Target, an SMI1/KNR4 family protein from Bacteroidota: MKSKKQPEDFYEVEITPEYLKVCHPFNPDEQIAWQEIEEIKLVNTDEGPFLPDVWMLLSGNGKACLIPQGSKGWNNVYEIVSKYEGFNFENVIKSALCTDNQIFDVWRKQ

Starting nanobody, numbered sequentially along its chain: QVQLVETGGGLVQPGGSLRLSCTASGFTFSDFVMHWVRQAPGKGLEWLSSIGATDGVTSYADSVKGRFTISRDNAKNTLYLQMNSLQPDDTAVYFCARLKNGPPGGRGFYWGQGTQVTVSS

The two are predicted to dock like this:
Amino acid sequence: MKSKKQPEDFYEVEITPEYLKVCHPFNPDEQIAWQEIEEIKLVNTDEGPFLPDVWMLLSGNGKACLIPQGSKGWNNVYEIVSKYEGFNFENVIKSALCTDNQIFDVWRKQ
Amino acid sequence: QVQLVETGGGLVQPGGSLRLSCTASGFTFSDFVMHWVRQAPGKGLEWLSSIGATDGVTSYADSVKGRFTISRDNAKNTLYLQMNSLQPDDTAVYFCARLKNGPPGGRGFYWGQGTQVTVSS
């Protein structure tokens, strides 16, 4: 692994039993309680090697957290939310293979 | 380096069974959700099944539910797919997969070379 920092390395993800918090030095903090999450999406962008190109968007109750793939904590959040009933693994695969700007719905609270 | 190696494919008759294995190295296997996907001749990739890292929670595509069983042995760094009641439509190259988690390579999956399953009379 190279020693250079990537854009996603500046994101810090805090996971507690009550909430998810995402911090970046140039952005306001984002926080959402696990119980407040109503939708989870994967957002593919084509912004090249200088910006992250896949994001997880967790939203609900007027709040949202946006986590770039490759950030510390992404895998831990993915493991937590992929256990949700109705989580759409097919759309995770489609997002991983898609080269275009596109949004993939992966979970919605019933 | 992340490596995934699929084995266990072969030729079977309709109604038969096979057990696929995927040996993982180059990463902490027990930390990752693992997946099975397949690619039939002339078609795109199809997701089949996923299994959680530590709690073993499983999910299946409708097309294989009740016939295929995913499992893992974290002590052996090995992912399994038990396939029963195989039909000709199950003919494909089968891959185990792990999501990429950052540079280099960006988005996508790590995949092995795949293992061919052919269901034919």

All structures and binding changes here are computed predictions, not measurements.

## Step 1: H35W

Can the H35W variant out-bind the starting design?

Prediction: No, it falls far short. His35 in the binder's CDR1 rests against target Tyr78 and Phe89, and with tryptophan there, no reliable complex emerges. The larger ring probably does not fit. The start remains the working design.

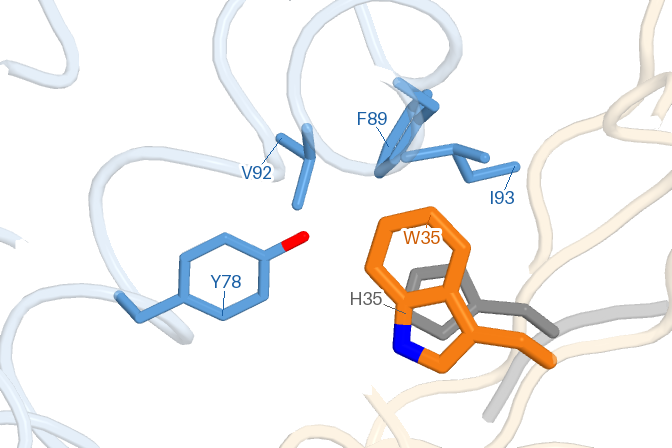
H35W, with the old side chain gray, the new one orange, and target Tyr78, Phe89, Val92 and Ile93 blue. The close-ups each come from a single predicted structure, whose polar contacts are dashed; the text counts only contacts that most of the models share.

## Step 2: V57K+P104E

What is the likely effect of V57K+P104E?

Prediction: Likely a gain in binding. In CDR2, Val57 has no lasting contact, whereas Lys57 lies against target Lys83 and hydrogen-bonds to its backbone. CDR3 position 104 makes no steady contact either way, but binder Asn101 now engages target Gln69, Trp74 and Asn75. Neither mutation can be credited alone, and both enter the working design.

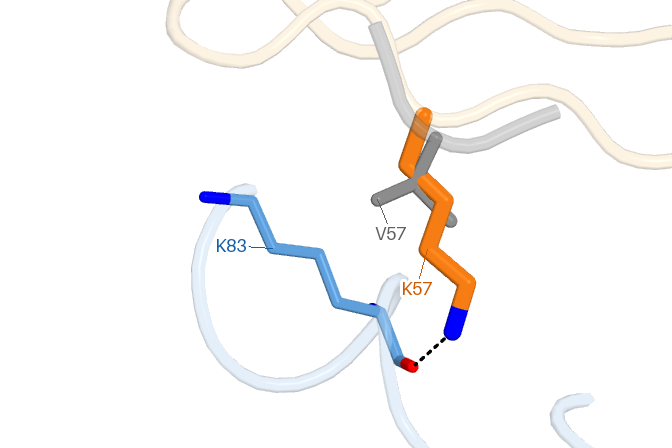
V57K beside target Lys83.

## Step 3: S50Y

Is the S50Y variant expected to keep, gain or lose binding?

Prediction: It is likely to lose a great deal. The small Ser50 of CDR2 sits against target Phe89, and the tyrosine variant cannot be placed with confidence, which suggests crowding.

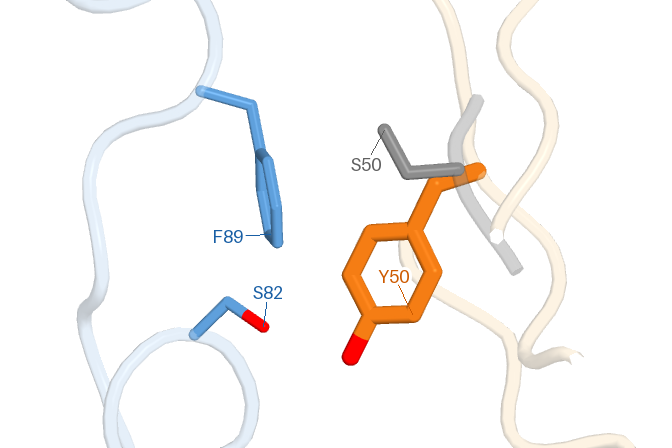
S50Y with target Ser82 and Phe89.

## Step 4: V33N+F109Y

Is V33N+F109Y good or bad news for binding?

Prediction: Bad news, as modelled binding suffers badly. Binder Val33 in CDR1 contacts target Tyr78 and Glu79, while Phe109 in CDR3 covers target Ile93 and Ala96. The variant has no convincing bound arrangement. Both mutations add polarity to nonpolar side chains, and either could be responsible.

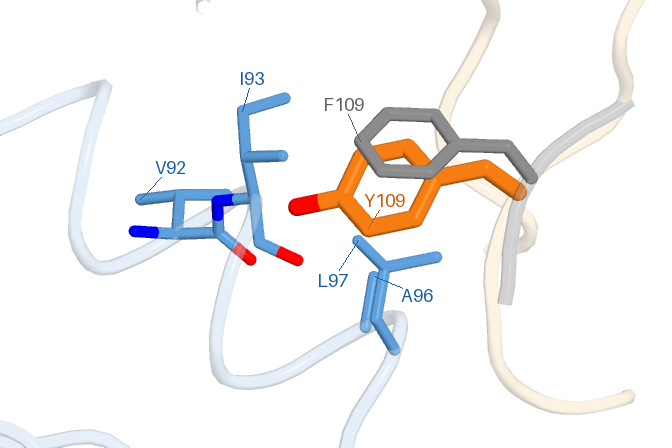
F109Y, with the variant laid onto the earlier design's pose, near target Val92, Ile93, Ala96 and Leu97.

## Step 5: F109Y

Should F109Y on its own be avoided?

Prediction: Yes, expected binding drops sharply, again without a dependable complex. The only addition is a hydroxyl, which presumably lacks room or a polar partner near target Ile93 and Ala96. This is enough to account for step 4, leaving the effect of V33N unknown.

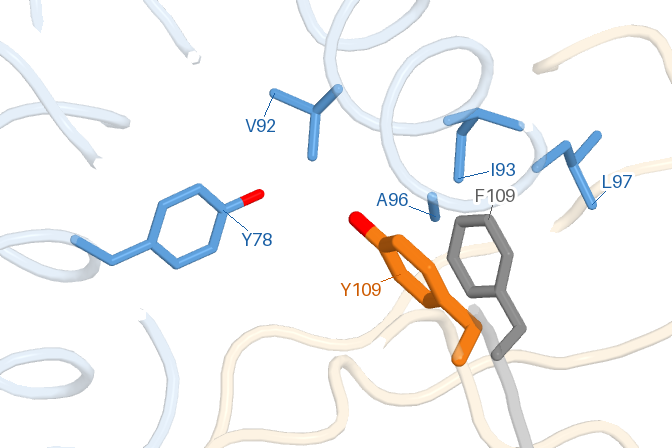
F109Y among target Tyr78, Val92, Ile93, Ala96 and Leu97.

## Step 6: D55G+L99V

Does D55G+L99V improve complementarity at the interface?

Prediction: No, computed binding worsens greatly, and the binder's placement becomes uncertain. Asp55 in CDR2 forms a salt bridge with target Lys83, and Leu99 in CDR3 nestles against target Tyr78 and Val92. Glycine removes the charge and valine shortens the reach, but their effects cannot be separated.

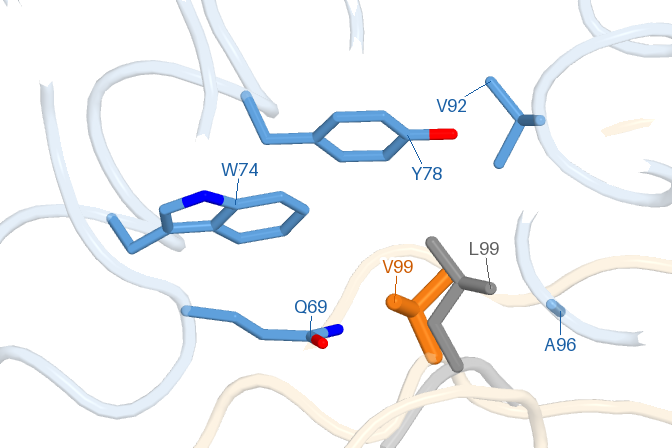
L99V with target Trp74, Tyr78 and Val92.

## Step 7: K100R

Can the K100R variant out-bind the working design?

Prediction: No, it ties. Either residue at this CDR3 position hydrogen-bonds to target Gln69 through its own backbone, which may be why trading positive side chains matters little. The binder keeps Lys100.

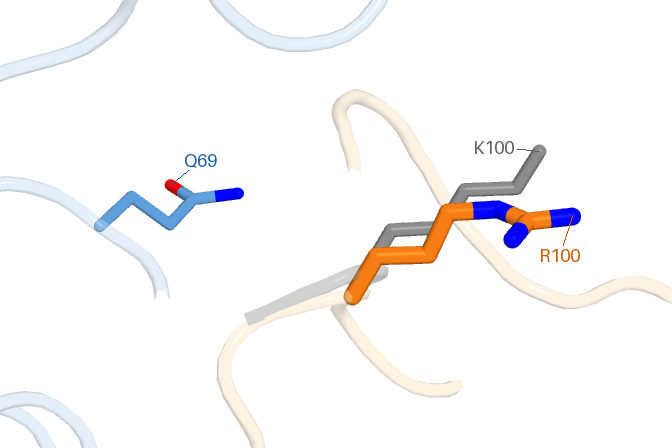
K100R beside target Gln69.

## Step 8: P103Q

What is P103Q likely to do?

Prediction: It likely causes a large loss in binding. Pro103 in CDR3 only grazes target Gly70, while glutamine reaches target Gln6 and Glu8 and hydrogen-bonds to Asp9. However, binder Leu99 loses target Val92, and binder Asn101 loses target Gln69 and Trp74. Proline may hold the loop in a shape that supports those contacts.

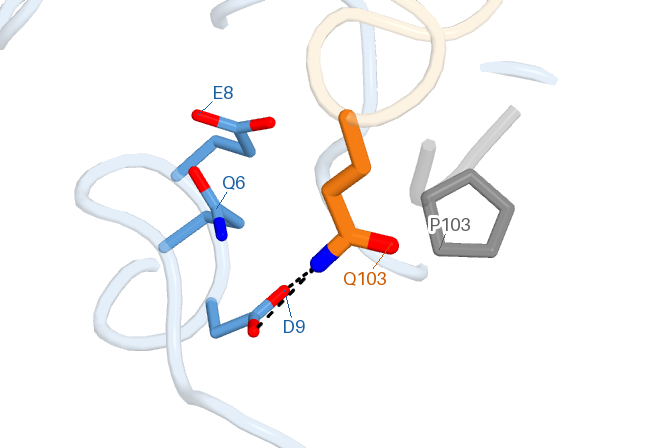
P103Q, with the old binder laid onto the new pose, near target Gln6, Glu8 and Asp9.

## Step 9: S50M+R107Y

Should we expect S50M+R107Y to keep, gain or lose binding?

Prediction: A heavy loss is likely, with no trustworthy complex. Methionine adds bulk where binder Ser50 meets target Phe89. Tyrosine replaces CDR3's Arg107, which touches target Asp53 and Val54 and hydrogen-bonds to the target backbone at Thr45, Asp53 and Cys98. This step alone cannot assign the blame.

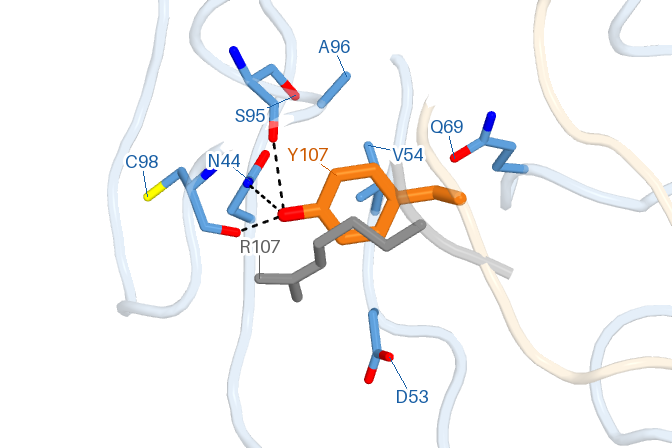
R107Y with target Asn44, Asp53, Val54 and Cys98.

## Step 10: T54Y+K100E

Is T54Y+K100E good or bad news for binding?

Prediction: Bad news, since modelled binding falls steeply and no clear docking remains. Thr54 in CDR2 hydrogen-bonds to target Glu79 and Lys83, an arrangement a bulky tyrosine may disrupt. K100E also reverses a charge where the binder's backbone meets target Gln69. Either or both could matter.

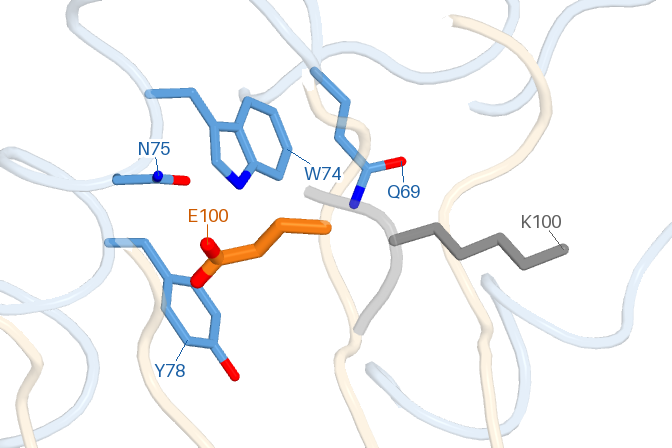
K100E with target Gln69, Trp74, Asn75 and Tyr78.

## Step 11: A53R

Should A53R be avoided?

Prediction: Yes, expected binding drops. Arginine preserves this CDR2 position's backbone hydrogen bond to target Glu79, leans on that residue and adds a hydrogen bond to target Asn76. These contacts do not explain the loss.

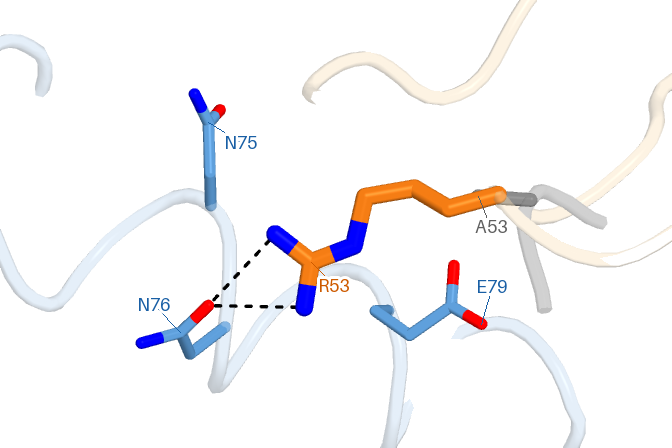
A53R near target Asn75, Asn76 and Glu79.

## Step 12: F109L

Does F109L improve the fit to the target?

Prediction: Yes, computed binding improves. Leucine retains target Ile93 and Ala96 and adds Leu97, while binder His35 gains contact with target Ile93. A smaller, branched nonpolar side chain seems to match this helix surface better than either aromatic ring. F109L joins the working design.

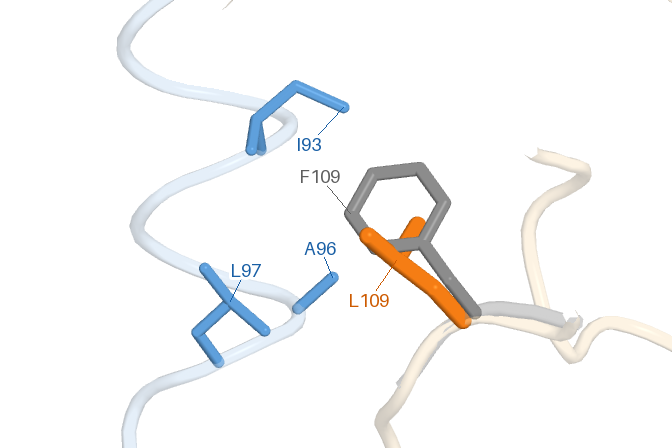
F109L with target Ile93, Ala96 and Leu97.

## Step 13: N101Q

Can the N101Q variant out-bind the working design?

Prediction: No, it falls short. Asn101 in CDR3 touches target Gln69 and Trp74 and hydrogen-bonds to Asn75. Glutamine lies against target Trp74 and Asn75 but gives up both the Gln69 contact and the hydrogen bond, perhaps because its extra length displaces the amide.

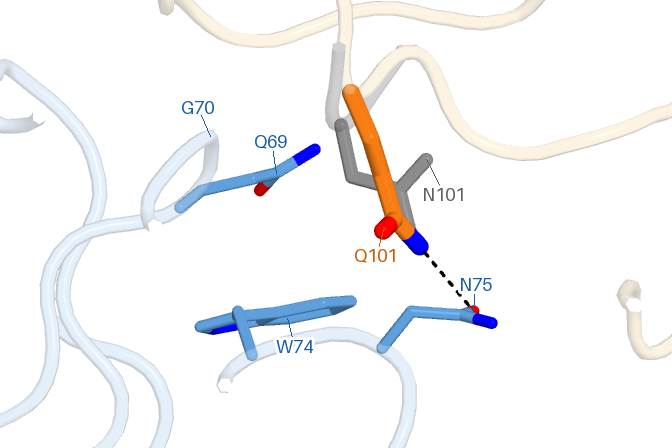
N101Q with target Gln69, Gly70, Trp74 and Asn75.

## Step 14: R107K

What is the likely effect of R107K?

Prediction: Likely no real change. Lysine keeps the contact with target Val54 and the hydrogen bond to the Cys98 backbone. Arginine's further links to target Asn44 and Thr45 appear dispensable, though the working design retains Arg107.

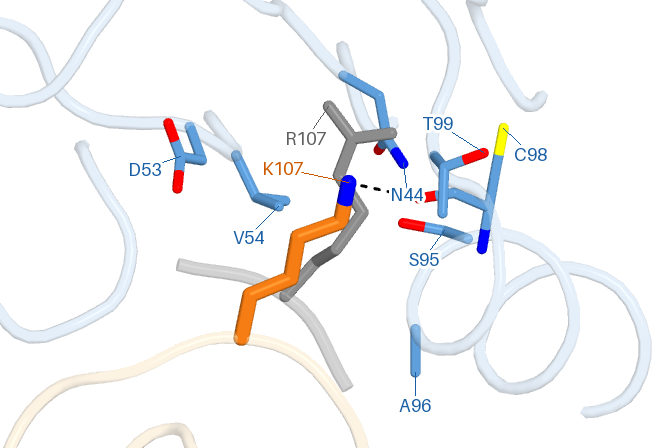
R107K near target Asn44, Asp53, Val54 and Cys98.

## Step 15: N101H

Is the N101H variant expected to keep, gain or lose binding?

Prediction: It is likely to lose binding. Histidine maintains contact with target Trp74 and a hydrogen bond to Asn75 but misses Gln69, and binder His35 parts from target Ile93. Both replacements for binder Asn101 forfeit target Gln69, suggesting that the compact asparagine fits best.

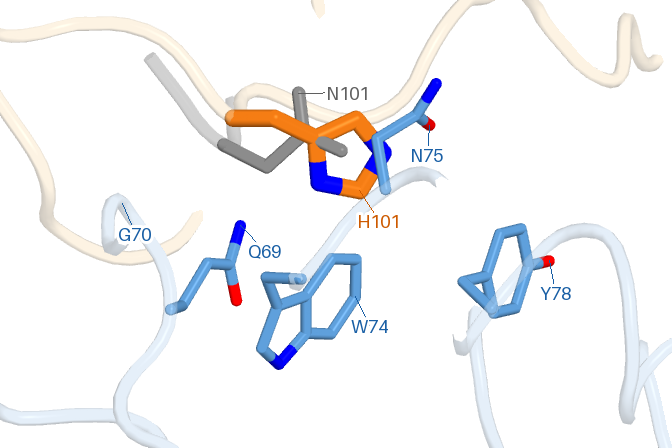
N101H among target Gln69, Trp74, Asn75 and Tyr78.

## Step 16: G52H

Is G52H good or bad news for binding?

Prediction: Good news, as modelled binding rises. Gly52 in CDR2 merely brushes target Glu79. Histidine contacts target Glu79, Ser82, Lys83 and Phe89, and hydrogen-bonds to the side chain and backbone of Ser82. Binder Thr54 also settles against target Glu79.

Filling this space apparently outweighs two losses: binder His35's contact with target Ile93, and binder Lys57's hydrogen bond to target Lys83. G52H is carried forward.

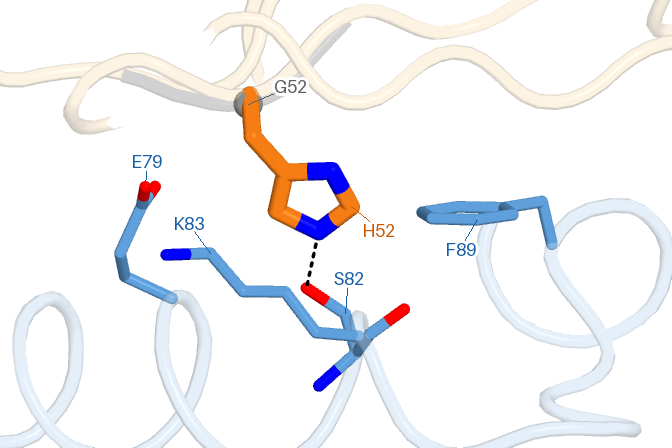
G52H with target Glu79, Ser82, Lys83 and Phe89.

## Step 17: T54E+R107Y

Should T54E+R107Y be avoided?

Prediction: Yes, expected binding drops. Binder Glu54 loses threonine's hydrogen bonds to target Glu79 and Lys83 and brings a like charge near Glu79. Binder Tyr107 trades arginine's bonds to the target backbone for broader packing and a hydrogen bond to target Ser95. Binder His35 regains target Ile93, but binder Asp31 and Phe32 release target Asn75, and binder Lys100 releases target Gln69.

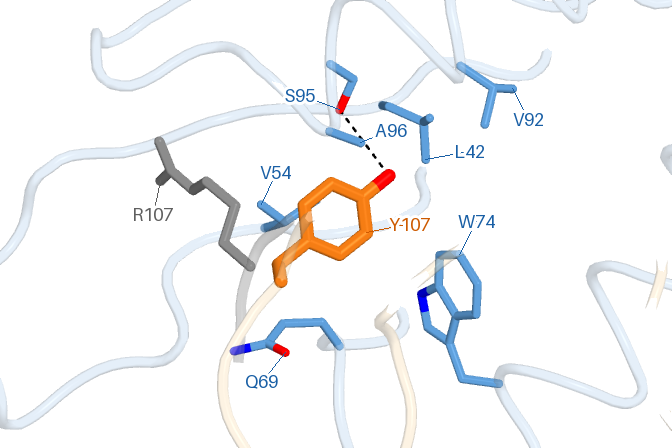
R107Y with target Val54, Gln69, Trp74, Ser95 and Ala96.

## Step 18: R107Y

Does R107Y alone improve complementarity?

Prediction: No, computed binding is about unchanged, so Arg107 stays. Tyrosine rests on target Asp53 and Val54 without arginine's hydrogen bonds. This tolerance points to T54E, alone or in combination, as the problem in step 17. It also casts suspicion on S50M in step 9, although the working design differs there.

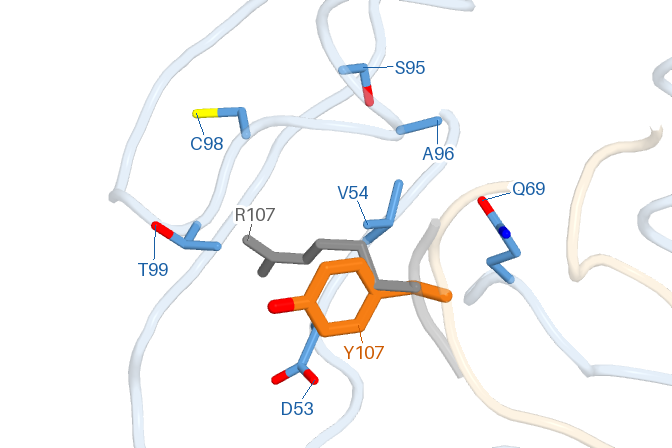
R107Y near target Asp53, Val54, Ser95 and Cys98.

## Step 19: V33W

Can the V33W variant out-bind the working design?

Prediction: No, it falls far short. Binder Val33 sits against target Tyr78, whereas tryptophan reaches target Phe89 and hydrogen-bonds to Ser82. Binder Asn101 gains a backbone hydrogen bond to target Asn75, but binder Asp31 and Phe32 lose that residue, and framework Val37 loses target Ile93. The large ring may lever the binder out of position.

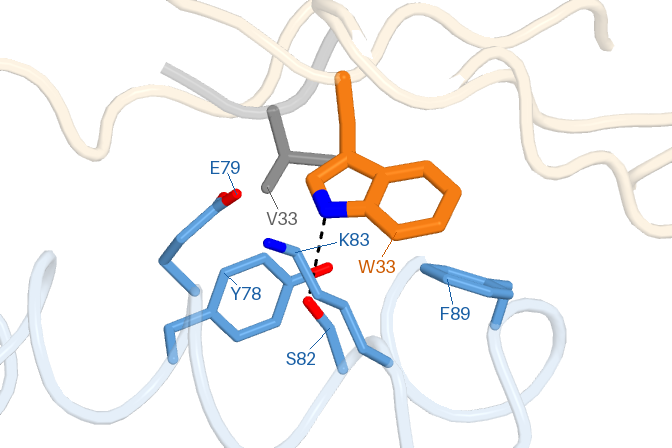
V33W among target Tyr78, Glu79, Ser82, Lys83 and Phe89.

## What the predictions favor

The best design carries G52H+V57K+P104E+F109L and is predicted to bind far better than the start, with a confidently modelled interface.

Final sequence: QVQLVETGGGLVQPGGSLRLSCTASGFTFSDFVMHWVRQAPGKGLEWLSSIHATDGKTSYADSVKGRFTISRDNAKNTLYLQMNSLQPDDTAVYFCARLKNGPEGGRGLYWGQGTQVTVSS

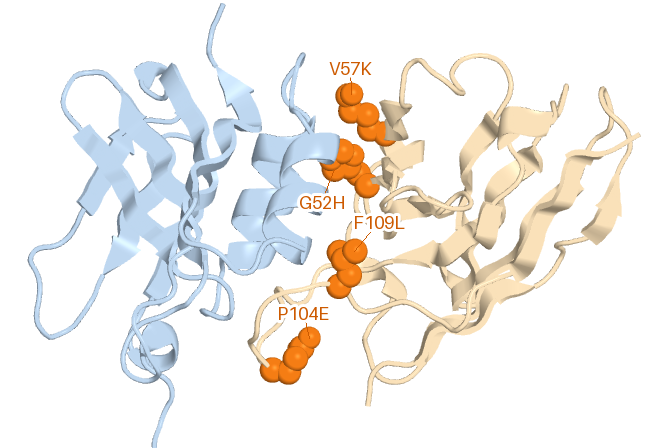
The final complex, with the target pale blue, the binder pale orange and side chains that differ from the start as orange spheres.

The predictions favor largely nonpolar cover for the target's helices. Binder Val33 and Leu99 meet target Tyr78, while framework Val37, Leu45, Trp47 and Trp111 spread across target Phe89, Ile93 and Leu97. At binder position 109, leucine does better than phenylalanine, and tyrosine does far worse.

Around this core, they favor well-fitted polar groups. In CDR2, His52, Thr54, Asp55 and Lys57 engage the target's Glu79, Ser82 and Lys83, though only His52 is tested in isolation. In CDR3, Asn101 suits target Gln69, Trp74 and Asn75, and Pro103 is worth keeping. Binder position 100 accepts lysine or arginine, and 107 accepts arginine, lysine or tyrosine.

They disfavor large aromatic replacements at binder positions 33, 35 and 50, arginine at 53, larger side chains at 101 and probably glutamate at 54. Added bulk appears to pay where there is space to fill, as at 52, and to cost where the surfaces already meet.